User: The target is a bacterial polymerase beta nucleotidyltransferase domain-containing protein, possibly just one domain of it.

Target sequence: MPARLNSLICRLAELPYVDKIILFGSRARGDAQPRSDIDLAVFAPGATSQQWVQLVDLVQEAPTLLAIDLIWYEEAGEELKTKIRQEGKVLYDRSESGAESRKS

Starting minibinder: SEKIRELIRILAEDFKEIYGEDEDYSFYLVLMDVFGRDFPGIMSRNELKEILREAGLDVSEEPKKPKRLSSKEYRRIYRIIRRLLKRALQ

Modelled complex:
Amino acid sequence: MPARLNSLICRLAELPYVDKIILFGSRARGDAQPRSDIDLAVFAPGATSQQWVQLVDLVQEAPTLLAIDLIWYEEAGEELKTKIRQEGKVLYDRSESGAESRKS
Amino acid sequence: SEKIRELIRILAEDFKEIYGEDEDYSFYLVLMDVFGRDFPGIMSRNELKEILREAGLDVSEEPKKPKRLSSKEYRRIYRIIRRLLKRALQ
Repeated sequence: MPARLNSLICRLAELPYVDKIILFGSRARGDAQPRSDIDLAVFAPGATSQQWVQLVDLVQEAPTLLAIDLIWYEEAGEELKTKIRQEGKVLYDRSESGAESRKS
Repeated sequence: SEKIRELIRILAEDFKEIYGEDEDYSFYLVLMDVFGRDFPGIMSRNELKEILREAGLDVSEEPKKPKRLSSKEYRRIYRIIRRLLKRALQ
């Protein structure tokens, strides 16, 4: 996993409507090739369509040549949701970082 | 500009991780194409080669048996680089 994606994940986590970010697919399973897509699922149940566009724009700013396949979890079909829950690796979870965000 | 040089270094390292060293010259060609078409006068060939060599890419001469990016990959990478450079120059 390219280290430069950590900066992207941190920027996405700053968006108040993002609850969780999950890596899934081949990179989560550990069988990815160097050119494999980065499959990200974002849990954002309270996001508006406009906020989702904002999130997509941030992903497009990531300084990487890899394709990022971005899934709005709440909009995904149930089979995909099950796959994400079963094989996904949590990159960020707001419930685990909660109260400390009150620091400057 | 130092911001542009840093972006090129980051992308060069990313390219090496994704494509390996066999395609270093192809990355140089995409960058020259982007600068030549969309950002004229910002980057010379010699300066770009120096940045890429410092990032560990071998771009001194075209390899005898080059691995070429497909047209689809070339255009995708071109568009990504153009977008990132445009934002960096704002």

Where do they meet?

Model: Binder helices 1 and 4 lie against a target loop containing Pro63, Thr64 and Leu65. Nearby, the target presents Arg35 on another loop, and Arg4, Gln60 and Glu61 on helices. All structures and outcomes here are computed, with no measured affinities behind them. Each step edits the working design, the best binder so far.

User: Is the combination of Ile10Glu, Ile18Leu, Ile77Met and Arg83Val beneficial, detrimental or neutral?

Model: Detrimental, by prediction. In helix 1, Glu10 only grazes target Arg4 and Pro63, and Leu18 keeps Leu66 but leaves Arg35 and Leu65. In helix 4, Met77 gains contact with target Leu65, while Val83 cannot make arginine's hydrogen bond to the Gln60 backbone. No single edit can be blamed.

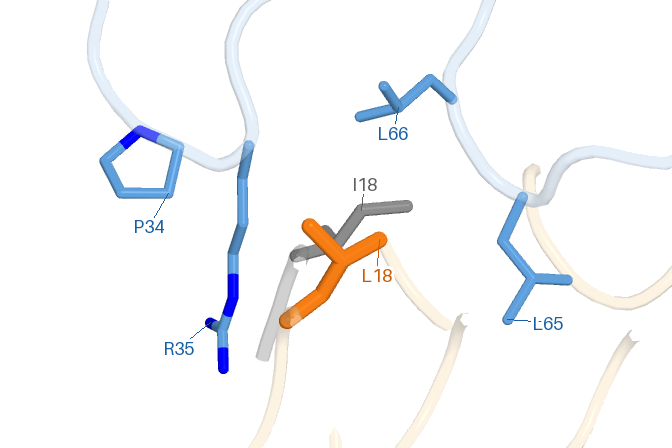
Ile18Leu near target Pro34, Arg35, Leu65 and Leu66, with the old side chain gray, the new one orange and target residues blue. These views use one predicted model apiece and draw its polar contacts as dashes; the description keeps to bonds found in a majority of the models.

User: Where does Asp14Ser with Arg83Ala stand against the working design?

Model: Behind it in predicted binding. Ser14, in helix 1, keeps aspartate's hydrogen bond to the target's Leu65 backbone but loses the Arg4 salt bridge and Thr64 hydrogen bond. Ala83 no longer reaches target Gln60. Both helices give up polar contacts, which probably explains the drop.

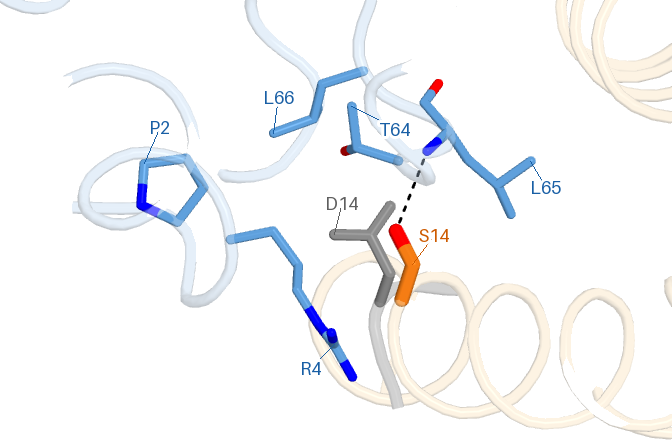
Asp14Ser beside target Arg4, Thr64 and Leu65.

User: Do Asp14Gln and Arg83Asn improve affinity?

Model: No, predicted affinity drops. Gln14 hydrogen-bonds to target Thr64 and the Pro63 and Leu65 backbone, but has no charge to pair with Arg4. Asn83 falls short of target Gln60. Either loss could matter.

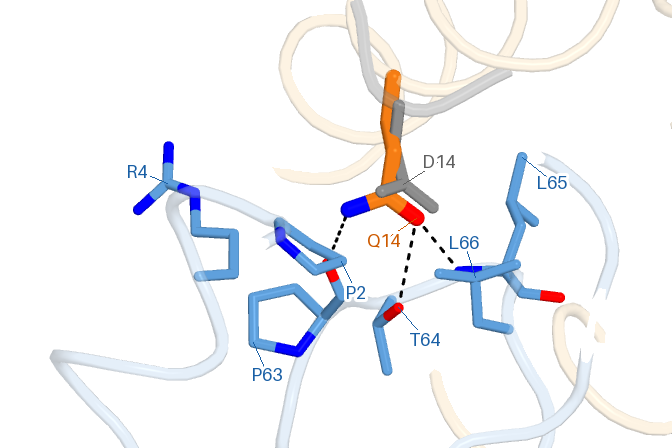
Asp14Gln beside target Arg4, Pro63, Thr64 and Leu65.

User: What do Asp14Glu and Lys16Arg do to affinity?

Model: They raise it in the prediction, and both enter the working design. Glu14 keeps aspartate's salt bridge and hydrogen bonds, and its longer side chain also rests against target Leu65. This outcome holds although binder Ile18 leaves Leu65 and binder Glu23 releases Arg35. Position 16 makes no lasting contact either way, so Glu14 is the likelier cause.

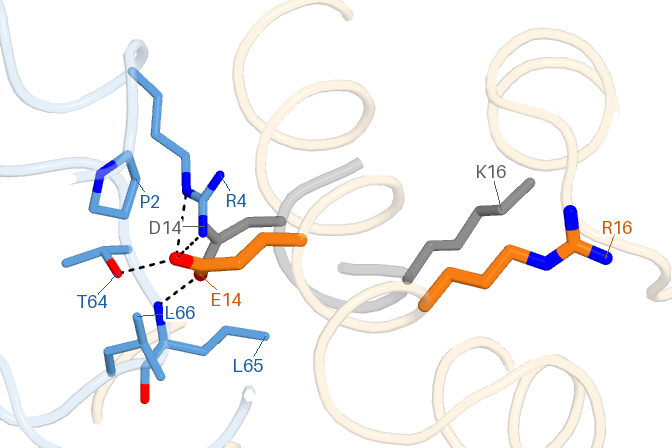
Asp14Glu and Lys16Arg, with target Arg4, Thr64 and Leu65.

User: Describe how a variant with Glu14Leu and Leu84Glu binds.

Model: Far more weakly, by prediction, with no reliable bound structure. Leucine cannot make Glu14's polar contacts, and Glu84 puts a negative charge where helix 4 touched target Glu61 and Pro63. Lost attraction and new repulsion are both plausible.

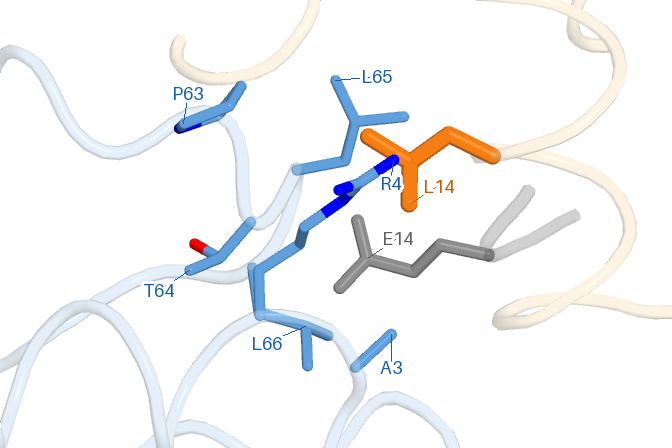
Glu14Leu near target Arg4, Thr64 and Leu65.

User: Which label fits Glu14Val with Leu84Val?

Model: Strongly detrimental, as modelled. Val14 touches target Ala3, Thr64 and Leu65 but makes none of glutamate's polar bonds, and Val84 keeps Pro63 while losing Glu61. Binder Glu17 and Arg83 also lose their bonds to Arg4 and Gln60. Nonpolar contact seems a poor replacement for this network.

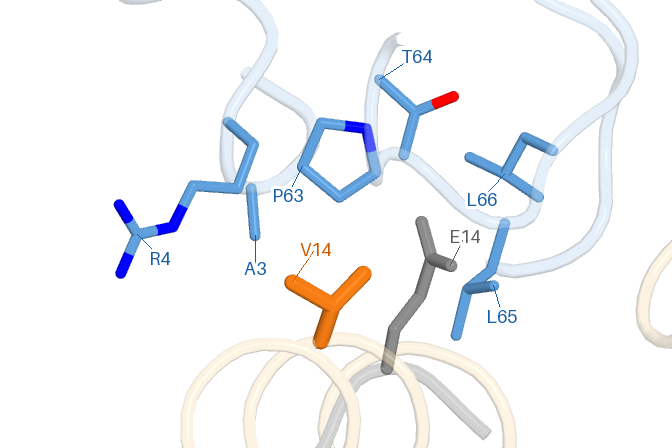
Glu14Val near target Ala3, Arg4, Thr64 and Leu65.

User: Where does Arg76Tyr stand?

Model: Behind the working design in predicted binding. Arg76, in helix 4, hydrogen-bonds to the target's Leu65 backbone. Tyrosine instead bonds to the Ala67 backbone and leans on that residue, while binder Glu14 loses its packing against Leu65. A rigid, uncharged ring may suit this spot less than a flexible, positive side chain.

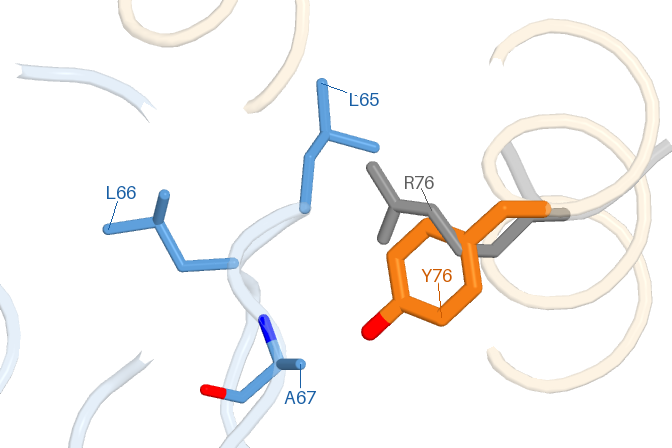
Arg76Tyr beside target Leu65, Leu66 and Ala67.

User: Does Leu7Phe improve affinity?

Model: No, predicted affinity drops sharply. Leu7 only brushes target Pro63, and Phe7 makes no lasting contact. Yet binder Leu11 loses Thr64 and Glu14 loses its Arg4 salt bridge, suggesting that the bulky ring shifts helix 1.

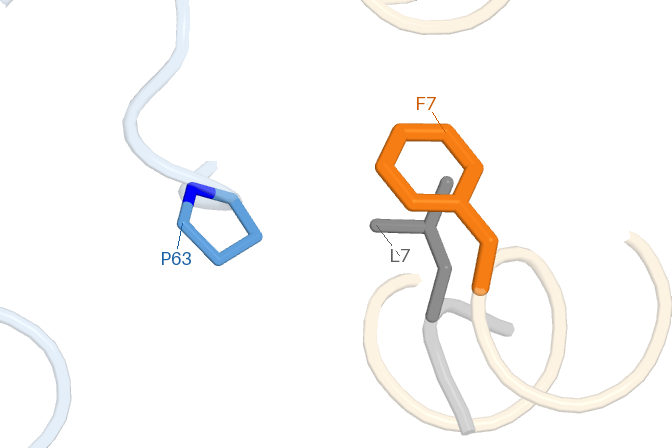
Leu7Phe near target Pro63.

User: What does Glu14Asp do?

Model: It reduces predicted affinity. Aspartate preserves the salt bridge and hydrogen bonds but no longer packs against target Leu65. With Arg16 still present, this isolates position 14: glutamate is favored, probably for its extra reach.

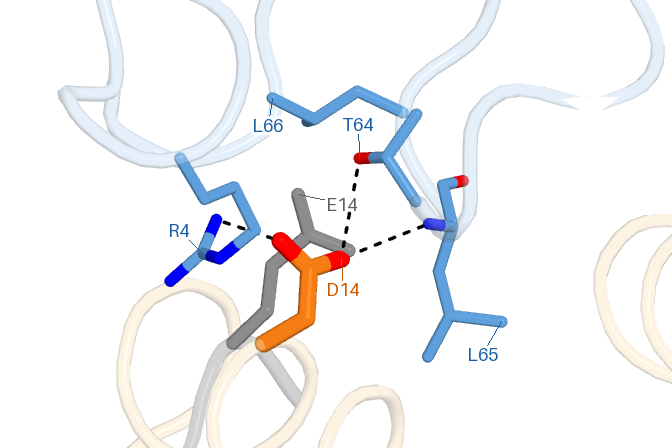
Glu14Asp beside target Arg4, Thr64 and Leu65.

User: How does the binder fare with Ile10Tyr, Glu14Leu, Phe27Tyr and Arg83Val?

Model: It is predicted to bind far more weakly, and its placement is uncertain. The edits remove the polar groups of Glu14 and Arg83, add bulk beside target Pro63, and add a hydroxyl to the helix 2 ring near target Leu65. Their effects cannot be separated.

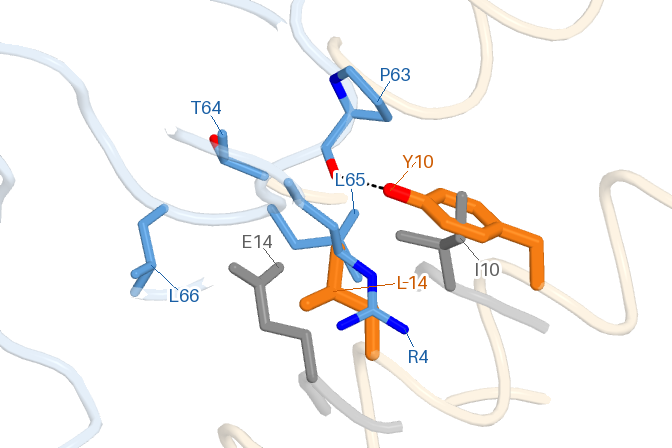
Glu14Leu and Ile10Tyr near target Arg4, Pro63, Thr64 and Leu65.

User: Is Ile18Leu alone beneficial, detrimental or neutral?

Model: Beneficial, by prediction, so it joins the working design. Both residues touch target Pro34 and Leu66, but with leucine, side-chain packing against Arg35 gives way to a hydrogen bond from the binder's backbone. Branching farther from the backbone may let the helix settle better. The first step included this edit, a reminder that a losing combination can hide a useful change.

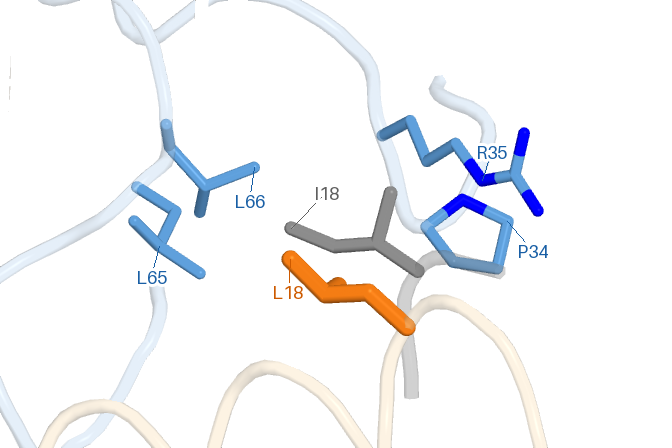
Ile18Leu beside target Pro34, Arg35 and Leu66.

User: Where does a variant with Leu7Ile, Tyr19Arg, Ile77Val and Ile80Phe stand?

Model: Far behind in predicted binding, with no dependable bound structure. Arg19 brings positive charge where tyrosine lay against target Arg35, and Phe80 may crowd target Leu65. The subtler edits near target Pro63 and Leu65 could contribute too.

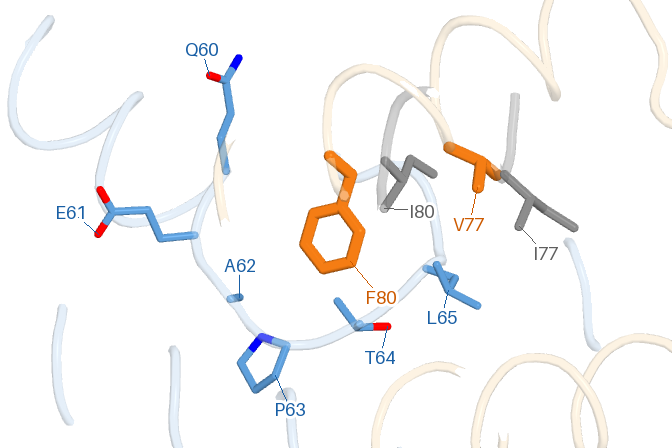
Ile80Phe and Ile77Val, with the target stretch from Gln60 to Leu65.

User: Do Asp38Glu, Lys72Glu, Arg76Lys and Lys86Arg improve affinity?

Model: Yes, predicted affinity improves, and all four are carried forward. Lys76 exchanges arginine's bond to the Leu65 backbone for a salt bridge with target Asp37. Elsewhere in helix 4, Glu73 pairs with target Arg35, Ile81 meets Leu65 and Arg87 meets Gln60. The other edited positions make no lasting contact. Better charge pairing is a plausible reason, though no edit is isolated.

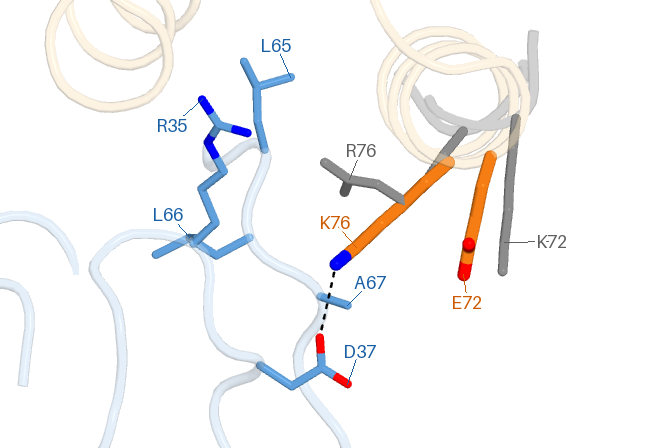
Arg76Lys and Lys72Glu, with target Arg35, Asp37 and Leu65.

User: What do Glu14Asp, Leu18Ile, Glu38Asp and Lys76Arg do together?

Model: They greatly reduce predicted affinity. Asp14 keeps its hydrogen bonds but loses the salt bridge to target Arg4 and the packing against Leu65. Ile18 lacks the backbone bond to Arg35, and Arg76 abandons Asp37 for the Leu65 backbone. Position 38 stays out of contact. Even chemically conservative edits can undo several interactions.

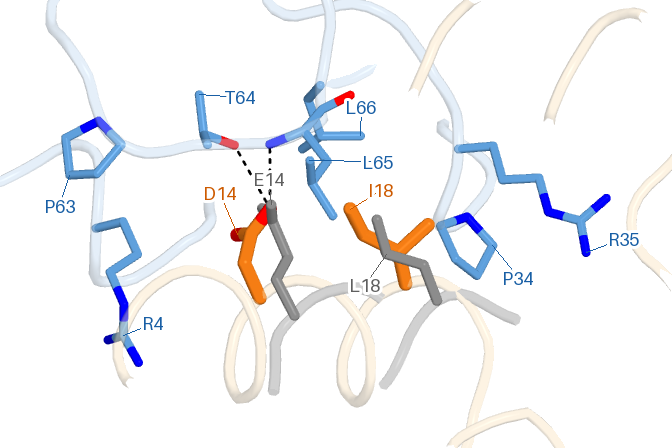
Glu14Asp and Leu18Ile near target Arg4, Pro34, Arg35 and Leu65.

User: Describe binding with Glu14Trp, Ile81Ala, Leu84Phe and Arg87Trp.

Model: It is expected to be far weaker, and no trustworthy complex emerges. Large rings replace Glu14, Leu84 beside target Glu61, and Arg87, which bonded to target Asp57 and Gln60. Ala81 also shortens a side chain touching target Leu65. Crowding and lost charge pairs are both possible causes.

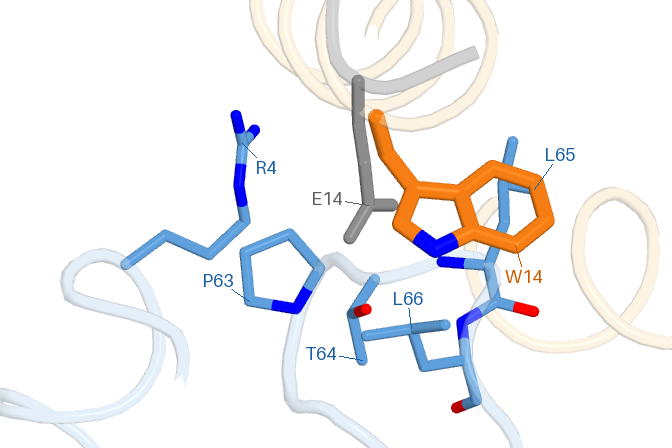
Glu14Trp laid onto the earlier design's pose, near target Arg4, Thr64 and Leu65.

User: Which label fits Glu14Tyr, Glu17Leu, Leu18Val and Arg83Leu?

Model: Strongly detrimental, by prediction, with the binding position unresolved. The acids that paired with target Arg4 are gone, Val18 has less reach toward Pro34 and Leu66, and Leu83 cannot hydrogen-bond to Gln60. Any of these could contribute.

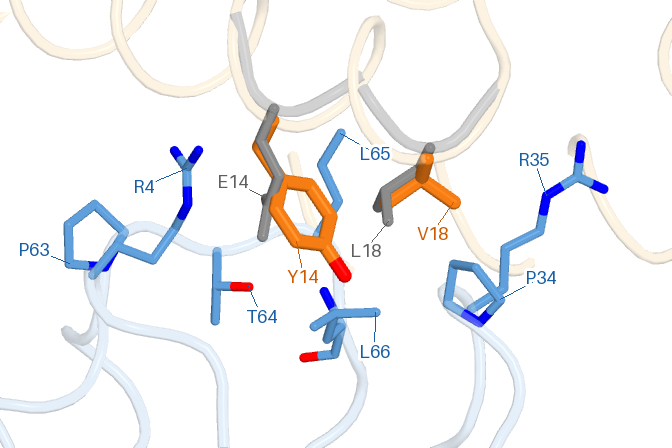
Glu14Tyr and Leu18Val laid onto the earlier design's pose, near target Arg4, Pro34, Arg35 and Leu66.

User: Where do Glu14Asp, Asp24Gly, Tyr28Trp and Glu73Asp leave the binder?

Model: Behind the working design, as computed. Asp14 again loses packing against target Leu65, and Asp73 loses the Arg35 salt bridge. Binder Leu18 and Ile81 also slip from Pro34 and Leu65. The shorter acids probably lack reach, though the helix 2 edits, both out of contact, could act indirectly.

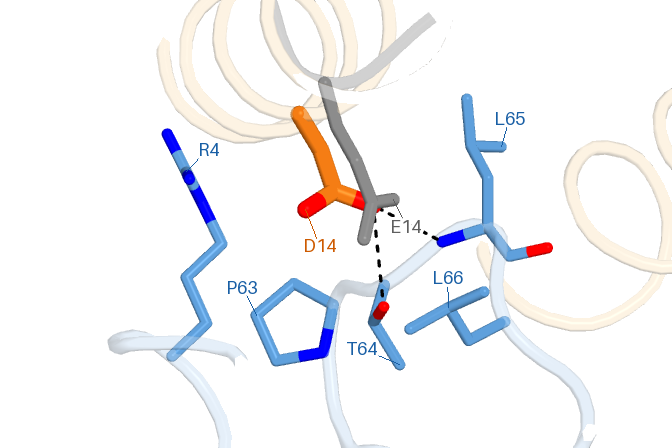
Glu14Asp beside target Arg4, Thr64 and Leu65.

User: Do Met32Arg and Ile81Val improve affinity?

Model: No, predicted affinity is about steady, and the working design stays unchanged. Position 32, in helix 2, makes no lasting target contact, and Val81 only skims target Leu65. Isoleucine's fuller contact there appears dispensable.

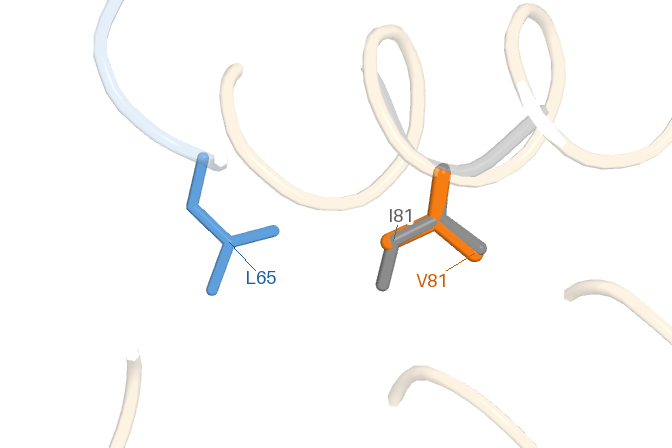
Ile81Val beside target Leu65.

User: What do Leu18Tyr, Lys67Arg, Lys76Arg and Ile80Val do?

Model: They reduce predicted affinity sharply. Tyr18 touches target Arg35 and Leu66 but loses Pro34 and the backbone hydrogen bond. Arg76 again trades target Asp37 for the Leu65 backbone. Val80 still meets Leu65, and binder loop position 67 stays clear of the target, so positions 18 and 76 are the likelier causes.

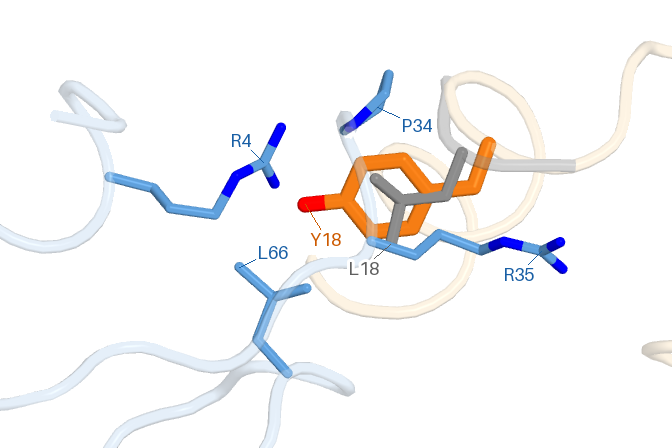
Leu18Tyr near target Pro34, Arg35 and Leu66.

User: Which design comes out best?

Model: The one carrying Asp14Glu, Lys16Arg, Ile18Leu, Asp38Glu, Lys72Glu, Arg76Lys and Lys86Arg. It is predicted to bind far better than the start, with a confidently modelled interface.

Final sequence: SEKIRELIRILAEEFRELYGEDEDYSFYLVLMDVFGREFPGIMSRNELKEILREAGLDVSEEPKKPKRLSSEEYRKIYRIIRRLLRRALQ

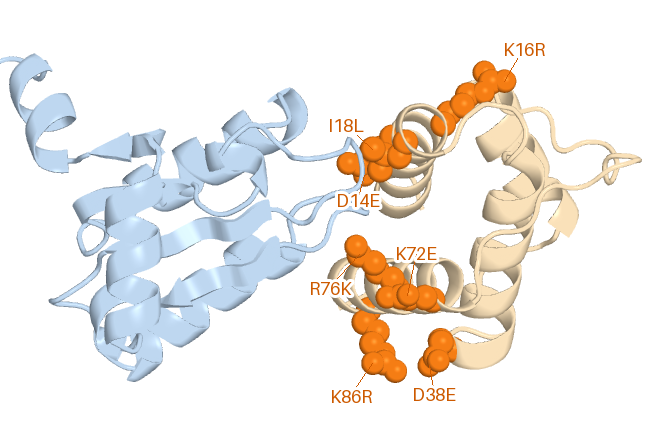
The final complex, with the target pale blue, the binder pale orange and side chains that differ from the start as orange spheres.

User: What does this target want from a binder?

Model: The predictions favor a nonpolar cradle for its Pro63 to Leu66 loop, bordered by matched charges. Binder Leu7, Ile10 and Leu11 cover Pro63, while Leu11, Phe15, Phe27, Ile80 and Ile81 surround Leu65.

The clearest preferences are at binder positions 14 and 18. Glutamate at 14 pairs with target Arg4, hydrogen-bonds to Thr64 and the Leu65 backbone, and reaches far enough to pack against Leu65. Leucine at 18 fits against target Pro34 and Leu66.

Around the edge, the favored design sets Glu17 against target Arg4, Tyr19 and Glu73 against Arg35, Lys76 against Asp37, Arg83 against Gln60, Leu84 against Glu61, and Arg87 against Asp57 and Gln60. These are less certain, since most are tested only in combination.

The predictions argue against phenylalanine at 7, tyrosine at 76 and aspartate at 14. Every variant that removes the negative charge at 14 or replaces Arg83 also fares worse, though always alongside other edits.